Our target is part of a group II intron reverse transcriptase/maturase from Clostridioides difficile.

Here is its sequence: MSIPFKDKIEKFLFSNGIVKQRSDNGKLEPIHRPQLLNRTDLEIVTIYNAELRGICNYYGLASNFNKLIYFNYLMEYSCLKTLAGKHRSKVSKIRAMYKDGTG

The site is mostly helical and rich in nonpolar and aromatic side chains, running from Leu42 and Tyr98, past Leu52 and Tyr73, to Leu61 and Phe65.

We start from this 87-residue minibinder: DEREEVADLLNEFIRLLMKLFVVNEEKLKHDDAPELLKLITKKDKAKVREKIEKVIEKADPDDPEEIIKAFAKILKEFFEKVLRKLE

Co-folded model of the target and the binder:
Amino acid sequence: MSIPFKDKIEKFLFSNGIVKQRSDNGKLEPIHRPQLLNRTDLEIVTIYNAELRGICNYYGLASNFNKLIYFNYLMEYSCLKTLAGKHRSKVSKIRAMYKDGTG
Amino acid sequence: DEREEVADLLNEFIRLLMKLFVVNEEKLKHDDAPELLKLITKKDKAKVREKIEKVIEKADPDDPEEIIKAFAKILKEFFEKVLRKLE
């Protein structure tokens, strides 16, 4: 990794394998985390929620709105991609599987 | 049921997004934020989630500003409707 970490959020995302930097434009791409693929779905989403809360508590919600919105997006998409990888499926199917039901 | 627990934890992403908006919206009084969040139904969350998902699927965006603007617009429109209901 040749990219300097400018802040704690970027360091967290790269260090934990949540994102990669795209070679064509340098932007962040959320990716699945291979290290979590052998865990249960409950463990995976619990880990992501604990990490999300930890970062949000560190920064405070009022002072970092844009950064935390984007962080939230990257975390959710990485979580869904990890679940999709575990299930050999795709994100849309995972969303449907866990959609709050109409009964 | 583990399915229900997983679904509830996945809902934390949308819940935090709504909280981020409420805390940062100047037109909302800070005292109203907890009560406002309680008025949001499960159906309301599902509607906002669908709009968020369409942004992600349609754009496949590499641009953080595009994602932030789209999410903020969705949340602004949603909470403007919620506030009108309190009138």
């Amino acid at each position: 990794m040749s990219i300097p970490f400018k802040d704690k959020i970027e360091k967290f995302l790269f260090s934990n394998g949540i994102v990669k930097q795209r070679s064509d434009n340098g932007k962040l791409e959320p990716i699945h985390r291979p290290q979590l693929l052998n865990r249960t779905d409950l463990e995976i989403v619990t880990i992501y929620n604990a990490e999300l809360r930890g970062i949000c508590n560190y920064y405070g919600l009022a002072s970092n709105f844009n950064k935390l919105i984007y962080f939230n997006y990257l975390m959710e998409y990485s979580c869904l991609k990890t679940l999709a990888g575990k299930h050999r499926s795709k994100v849309s199917k995972i969303r449907a599987m866990y959609k709050d039901g109409t009964g | 049921d583990e399915r229900e627990e997983v679904a509830d934890l996945l809902n934390e992403f949308i819940r935090l997004l709504m909280k981020l908006f409420v805390v940062n919206e100047e037109k909302l009084k800070h005292d109203d934020a907890p009560e406002l969040l309680k008025l949001i139904t499960k159906k309301d969350k599902a509607k906002v989630r669908e709009k968020i998902e369409k942004v992600i699927e349609k754009a496949d965006p590499d641009d953080p500003e595009e994602i932030i603007k789209a999410f903020a617009k969705i949340l602004k429109e949603f909470f403007e409707k919620v506030l009108r209901k309190l009138e």

Every structure and binding outcome here comes from prediction, and none has been measured. Edits are always to the binder, and we compare each mutant with the reference, the best design so far.

## Mutant 1

We begin with p.Leu9His, p.Arg49Leu and p.Pro61Leu. Leu9, in helix 1, rests on target Val45 and Thr46, Arg49 has no lasting partner, and loop residue Pro61 grazes target Tyr73. Together the edits probably impair binding, so we drop them.

His9 adds a hydrogen bond to target Asn49 but leaves Thr46, and binder Asn24 loses target Ala62. Lost packing may outweigh the new bond, though no edit is isolated.

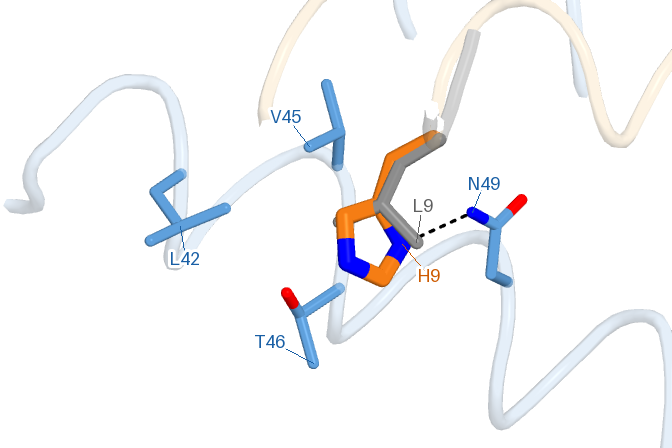
Here is p.Leu9His, old side chain gray and new orange, with target Leu42, Val45, Thr46 and Asn49 in blue. Each close-up shows one of several predicted models, with close polar atoms joined by dashes; some don't hold up in repeat predictions, and the text doesn't count them.

## Mutant 2

Next come p.Val6Gln, p.Ile56Tyr and p.Ile68Asp. Val6 sits against target Leu42, Val45 and Tyr98, Ile56 against target Tyr73 and Tyr77, and Ile68 against target Ile69 and Tyr70. The result is predicted to be a far looser binder than the reference, which stays.

No reliable pose emerges. Disturbing nonpolar contacts on three helices at once plausibly costs too much.

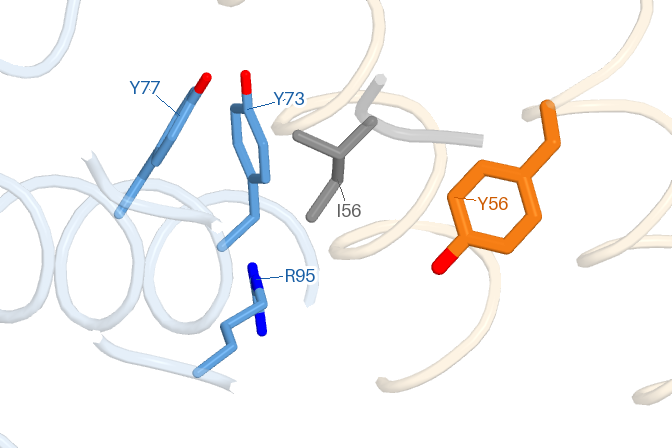
We see p.Ile56Tyr laid onto the reference pose, near target Tyr73, Tyr77 and Arg95.

## Mutant 3

Take p.Leu20Pro alone. This helix 1 leucine nestles among target Leu61, Phe65, Leu68 and Ile69. Predicted affinity stands far below that of the reference, and we keep leucine.

The binder cannot be placed with confidence. Proline lacks the backbone hydrogen a helix needs, so it probably distorts helix 1 while also underfilling the pocket.

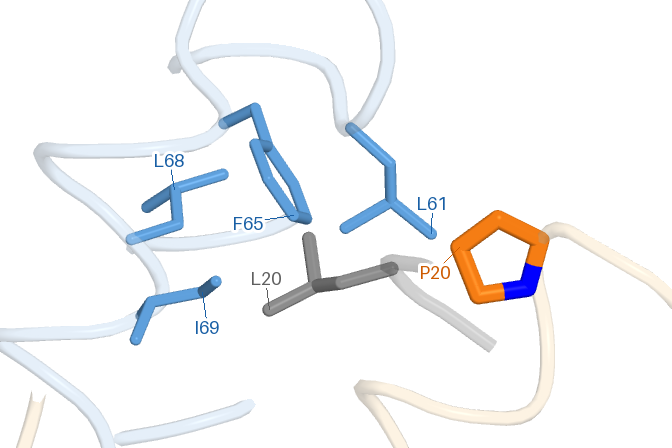
On the reference pose, p.Leu20Pro appears among target Leu61, Phe65, Leu68 and Ile69.

## Mutant 4

Now consider p.Ala7Met, p.Phe13Asp and p.Leu20Phe. Ala7 touches target Tyr98, Phe13 lies against target Leu52, Met75, Glu76 and Cys79, and Leu20 fills its pocket. If we made these edits, binding would probably be severely compromised, so we leave them.

There is no dependable complex to inspect. One suspect is Asp13, which would put negative charge into a largely greasy hollow beside target Glu76.

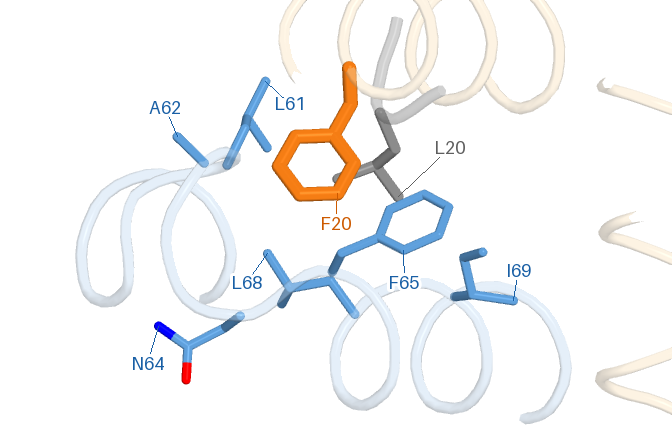
This overlay on the reference shows p.Leu20Phe with target Leu61, Phe65, Leu68 and Ile69.

## Mutant 5

Here we have p.Leu9Met, p.Leu10Arg and p.Leu20Val. Leu9 and Leu10 share target Val45, Leu10 also meets target Tyr98, and Leu20 lies by target Phe65. The combination probably impairs binding greatly, and the reference stands.

The pose becomes uncertain. Arginine may be costly to bury, and valine is shorter than leucine and less comfortable in a helix.

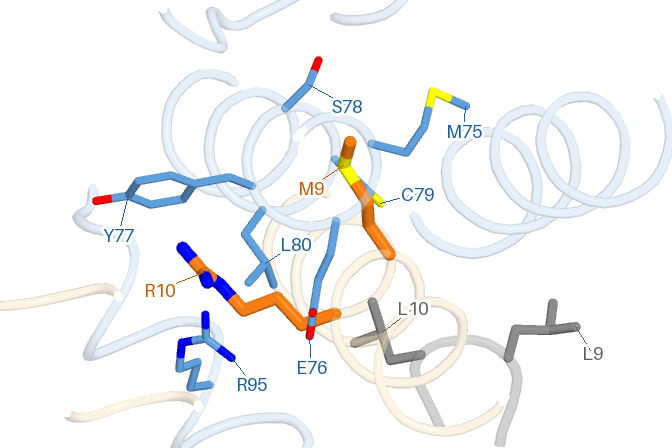
Both p.Leu9Met and p.Leu10Arg are superimposed on the reference, with target Met75 through Leu80 and Arg95.

## Mutant 6

We turn to p.Glu2Arg, p.Asn11Lys and p.Phe13Tyr. Glu2 touches target Leu42, Asn11 hydrogen-bonds to target Asp100, and Phe13 occupies the hollow by target Met75. We expect a much looser binder than the reference, and carry nothing forward.

No convincing arrangement is found. Perhaps the hollow cannot accommodate tyrosine's hydroxyl, but the two new positive charges could also matter.

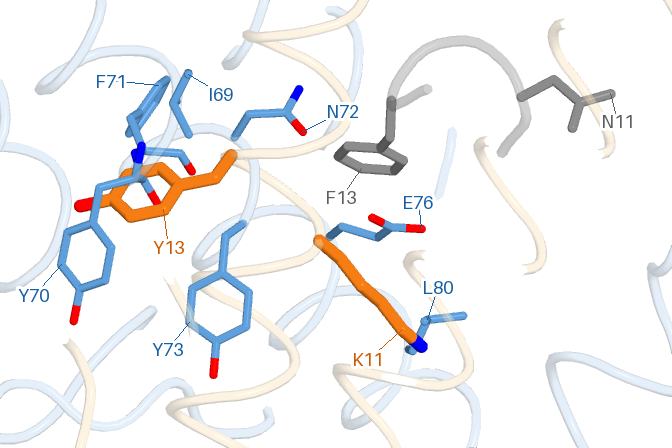
Placed on the reference pose, p.Phe13Tyr and p.Asn11Lys appear with target Ile69, Asn72, Tyr73 and Glu76.

## Mutant 7

In helix 3 we try p.Glu53His, at a glutamate that forms a salt bridge with target Arg95. Computed affinity stands above that of the reference, so this mutant takes over the role.

His53 still touches target Arg95, and now lies against target Leu80 and hydrogen-bonds to target Glu76. Binder Arg49 also gains a bond to the backbone of target Tyr98. A ring that can donate a hydrogen bond likely suits this partly acidic, partly nonpolar spot better than a carboxylate does.

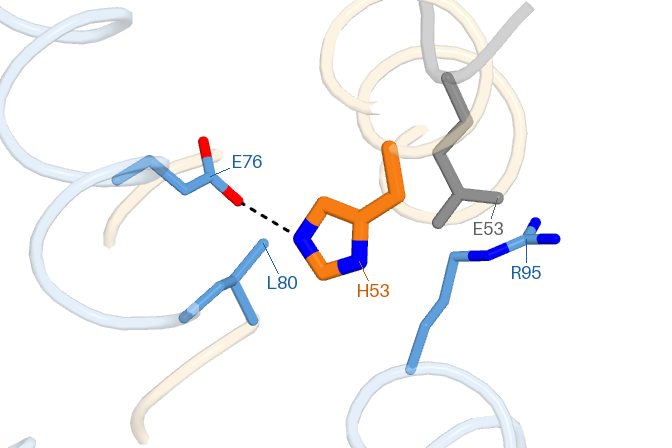
Target Glu76, Leu80 and Arg95 are drawn around p.Glu53His.

## Mutant 8

Back in helix 1 come p.Arg3Asn, p.Leu9Tyr and p.Leu20Val. Arg3 bonds to the target backbone at Met97 and Thr102, Leu9 covers target Val45 and Thr46, and Leu20 holds its pocket. With these edits, binding would probably be badly compromised, so we pass on them.

The complex is too uncertain to read. Shorter side chains at positions 3 and 20 may loosen both ends of the helix.

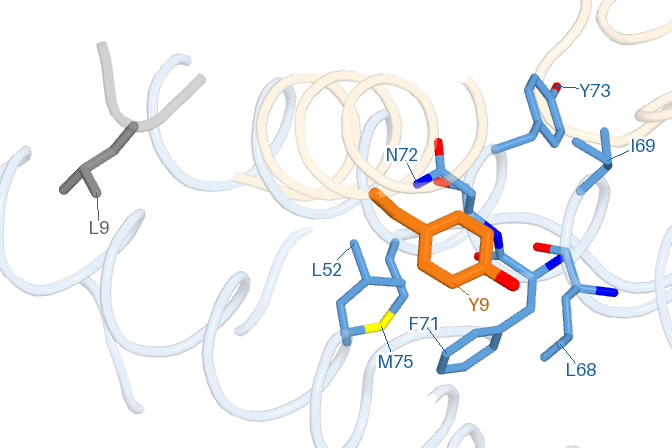
Overlaid on the reference, p.Leu9Tyr is shown with target Leu52, Leu68, Asn72 and Met75.

## Mutant 9

In helix 4, p.Phe71Ala replaces a ring that leans on target Ile69 and Tyr73. This probably impairs binding by a wide margin, and phenylalanine stays.

Ala71 reaches only target Ile69. Despite some gains elsewhere on helix 1, binder Lys19 and Leu20 lose target Leu61, and Leu20 also loses target Ile69. The ring seems both to cover target Tyr73 and to help seat the neighboring helix.

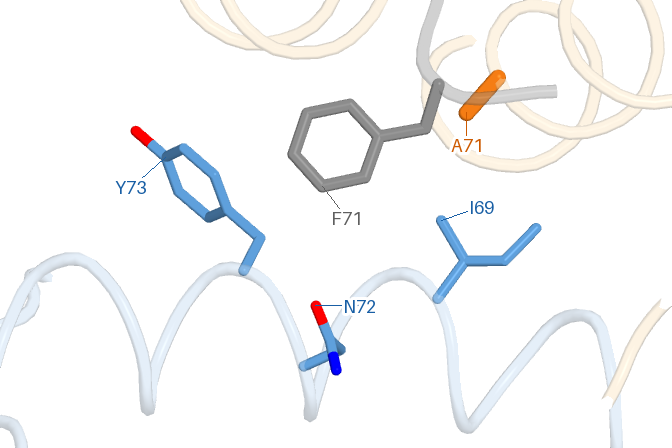
Here p.Phe71Ala is seen beside target Ile69, Asn72 and Tyr73.

## Mutant 10

Now come p.Pro61Gln, p.Ile68Ser and p.Phe71Asn. Pro61 only brushes the target, while Ile68 and Phe71 between them cover target Ile69, Tyr70 and Tyr73. The modelled binder is far looser than the reference, and we discard it.

It has no trustworthy pose. Smaller polar residues probably serve this nonpolar surface poorly, consistent with alanine at position 71.

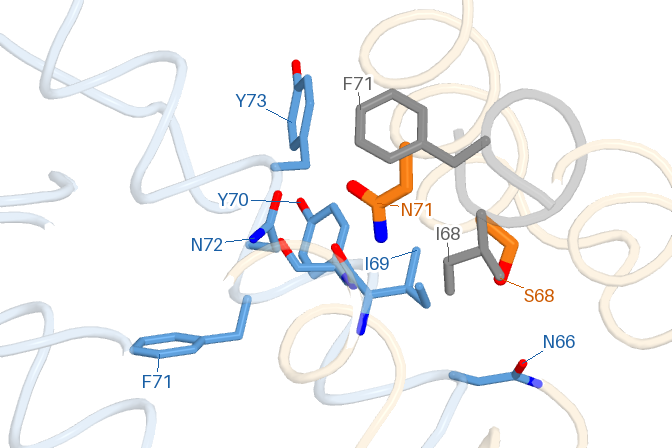
We view p.Ile68Ser and p.Phe71Asn on the reference pose, with target Asn66, Ile69, Tyr70 and Tyr73.

## Mutant 11

Consider p.Arg3Gly, p.Leu20Phe and p.Phe21Val. Arg3 holds the target backbone and leans on target Tyr98, Leu20 sits in its pocket, and Phe21 skims target Phe65. Expected affinity falls far below that of the reference, which we retain.

Placement is again unreliable. Glycine would give up arginine's bonds, and phenylalanine may crowd the pocket, but we cannot separate the effects.

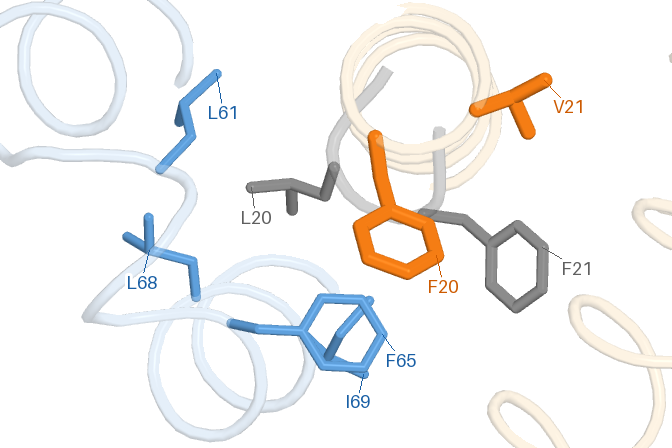
This overlay on the reference shows p.Leu20Phe and p.Phe21Val with target Leu61, Phe65, Leu68 and Ile69.

## Mutant 12

Take p.Leu9Glu, at the leucine over target Val45 and Thr46. If we made it, binding would probably be about unchanged, so the reference remains.

Glu9 keeps both contacts, reaches target Leu42 and adds a hydrogen bond to target Asn49. Its carbon stem apparently stands in for leucine, while the new bond may just repay the cost of drawing a charge away from water.

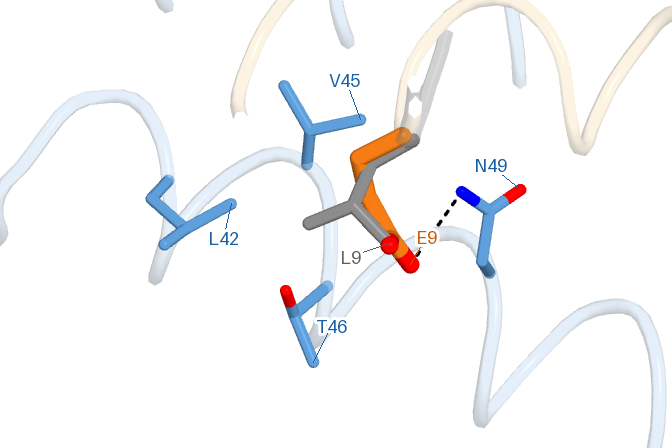
Target Leu42, Val45, Thr46 and Asn49 frame p.Leu9Glu.

## Mutant 13

Next is p.Ala7Arg, where alanine now makes only glancing contact with target Tyr98 and Gly101. This probably makes no real difference to binding, and we keep the reference.

Arg7 lies along target Tyr98 and hydrogen-bonds to target Thr102. These added contacts alone don't explain the level result.

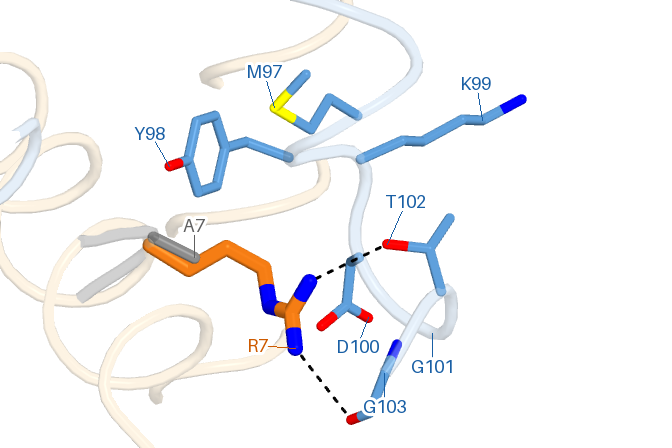
We see p.Ala7Arg beside target Met97 through Gly103.

## Mutant 14

Now p.Ala7Arg comes with p.Phe71Tyr and p.Ala72Lys. Ala7 grazes target Tyr98, Phe71 leans on target Ile69 and Tyr73, and Ala72 has no regular partner. The result is predicted to be a tighter binder than the reference, and all three edits go forward.

Tyr71 preserves the ring's contacts. Lys72 stretches over target Phe65 and Ile69 and hydrogen-bonds to target Asn66, while binder Arg7 and Arg49 form salt bridges with target Asp100. Since Arg7 alone changes little, the helix 4 edits probably contribute, perhaps in concert with it.

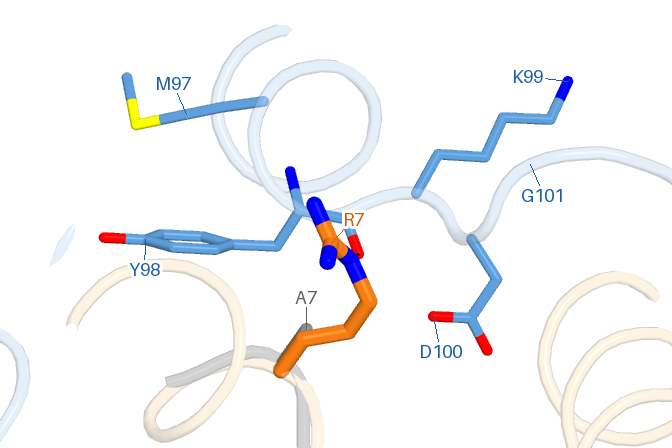
Here p.Ala7Arg appears with target Met97, Tyr98, Lys99, Asp100 and Gly101.

## Mutant 15

We move to p.Val6Thr, p.Leu16Asp and p.Pro64Gln. Val6 meets target Asp41, Leu42 and Tyr98, Leu16 meets target Leu52 and Cys56, and Pro64 rests on target Tyr70. Modelled affinity stands far below that of the reference, so none is kept.

No pose is credible. All three edits add polarity at packing positions, and a charge beside target Leu52 may be especially costly.

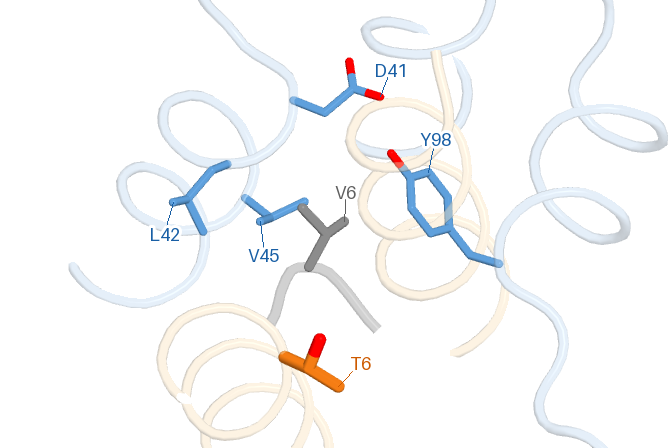
Set on the reference pose, p.Val6Thr is drawn with target Asp41, Leu42, Val45 and Tyr98.

## Mutant 16

Here are p.Leu9Glu, p.Leu16Asn and p.Pro61Arg. Leu9 covers target Val45 and Thr46, Leu16 touches target Leu52 and Cys56, and Pro61 makes only faint contacts. If we made these edits, binding would probably be improved, so we adopt all three.

Glu9 again bonds to target Asn49. Asn16 keeps target Leu52 and hydrogen-bonds to target Asn72, while Arg61 merely brushes target Lys27. Binder Phe13 gains target Tyr48 and Asn49, although the salt bridges to target Asp100 disappear. A neutral amide may suit position 16 where a charge would not, but no mutant isolates it.

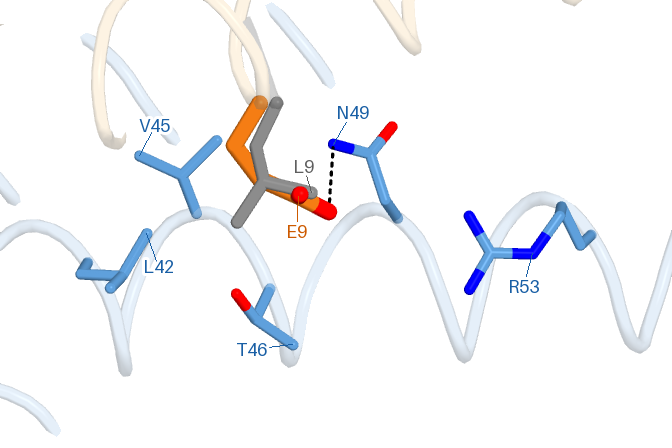
This view shows p.Leu9Glu with target Leu42, Val45, Thr46, Asn49 and Arg53.

## What the target asks for

Mutant 16 is our best design, predicted to bind far better than the start, with a confidently modelled interface. It carries p.Ala7Arg, p.Leu9Glu, p.Leu16Asn, p.Glu53His, p.Pro61Arg, p.Phe71Tyr and p.Ala72Lys.

Its sequence is: DEREEVRDELNEFIRNLMKLFVVNEEKLKHDDAPELLKLITKKDKAKVREKIHKVIEKADRDDPEEIIKAYKKILKEFFEKVLRKLE

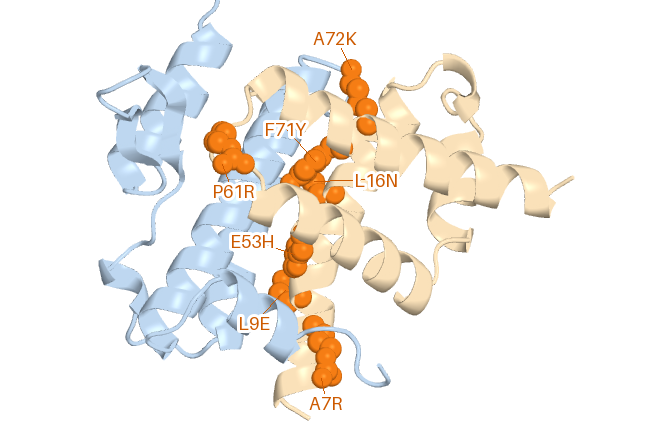
The whole final complex has the target in pale blue and the binder in pale orange, with side chains that differ from the start as orange spheres.

The predictions favor a nonpolar core on the binder: Phe13 in the hollow by target Leu52 and Met75, Leu20 in the pocket by target Leu61 and Phe65, and an aromatic ring at position 71 against target Ile69 and Tyr73. Binder Val6, Leu10, Ile56 and Ile68 extend that surface.

Around it, they favor side chains that both pack and hydrogen-bond. The clearest case is binder His53, facing target Glu76. Binder Lys72 and Asn16 fit the pattern but appear only in combinations, while Arg7 and Glu9 are merely tolerated on their own.

They argue against proline at position 20 and against shrinking the ring at 71. Less directly, because those edits come in groups, they also discourage resizing Leu20 or putting charged or small polar side chains into the nonpolar core.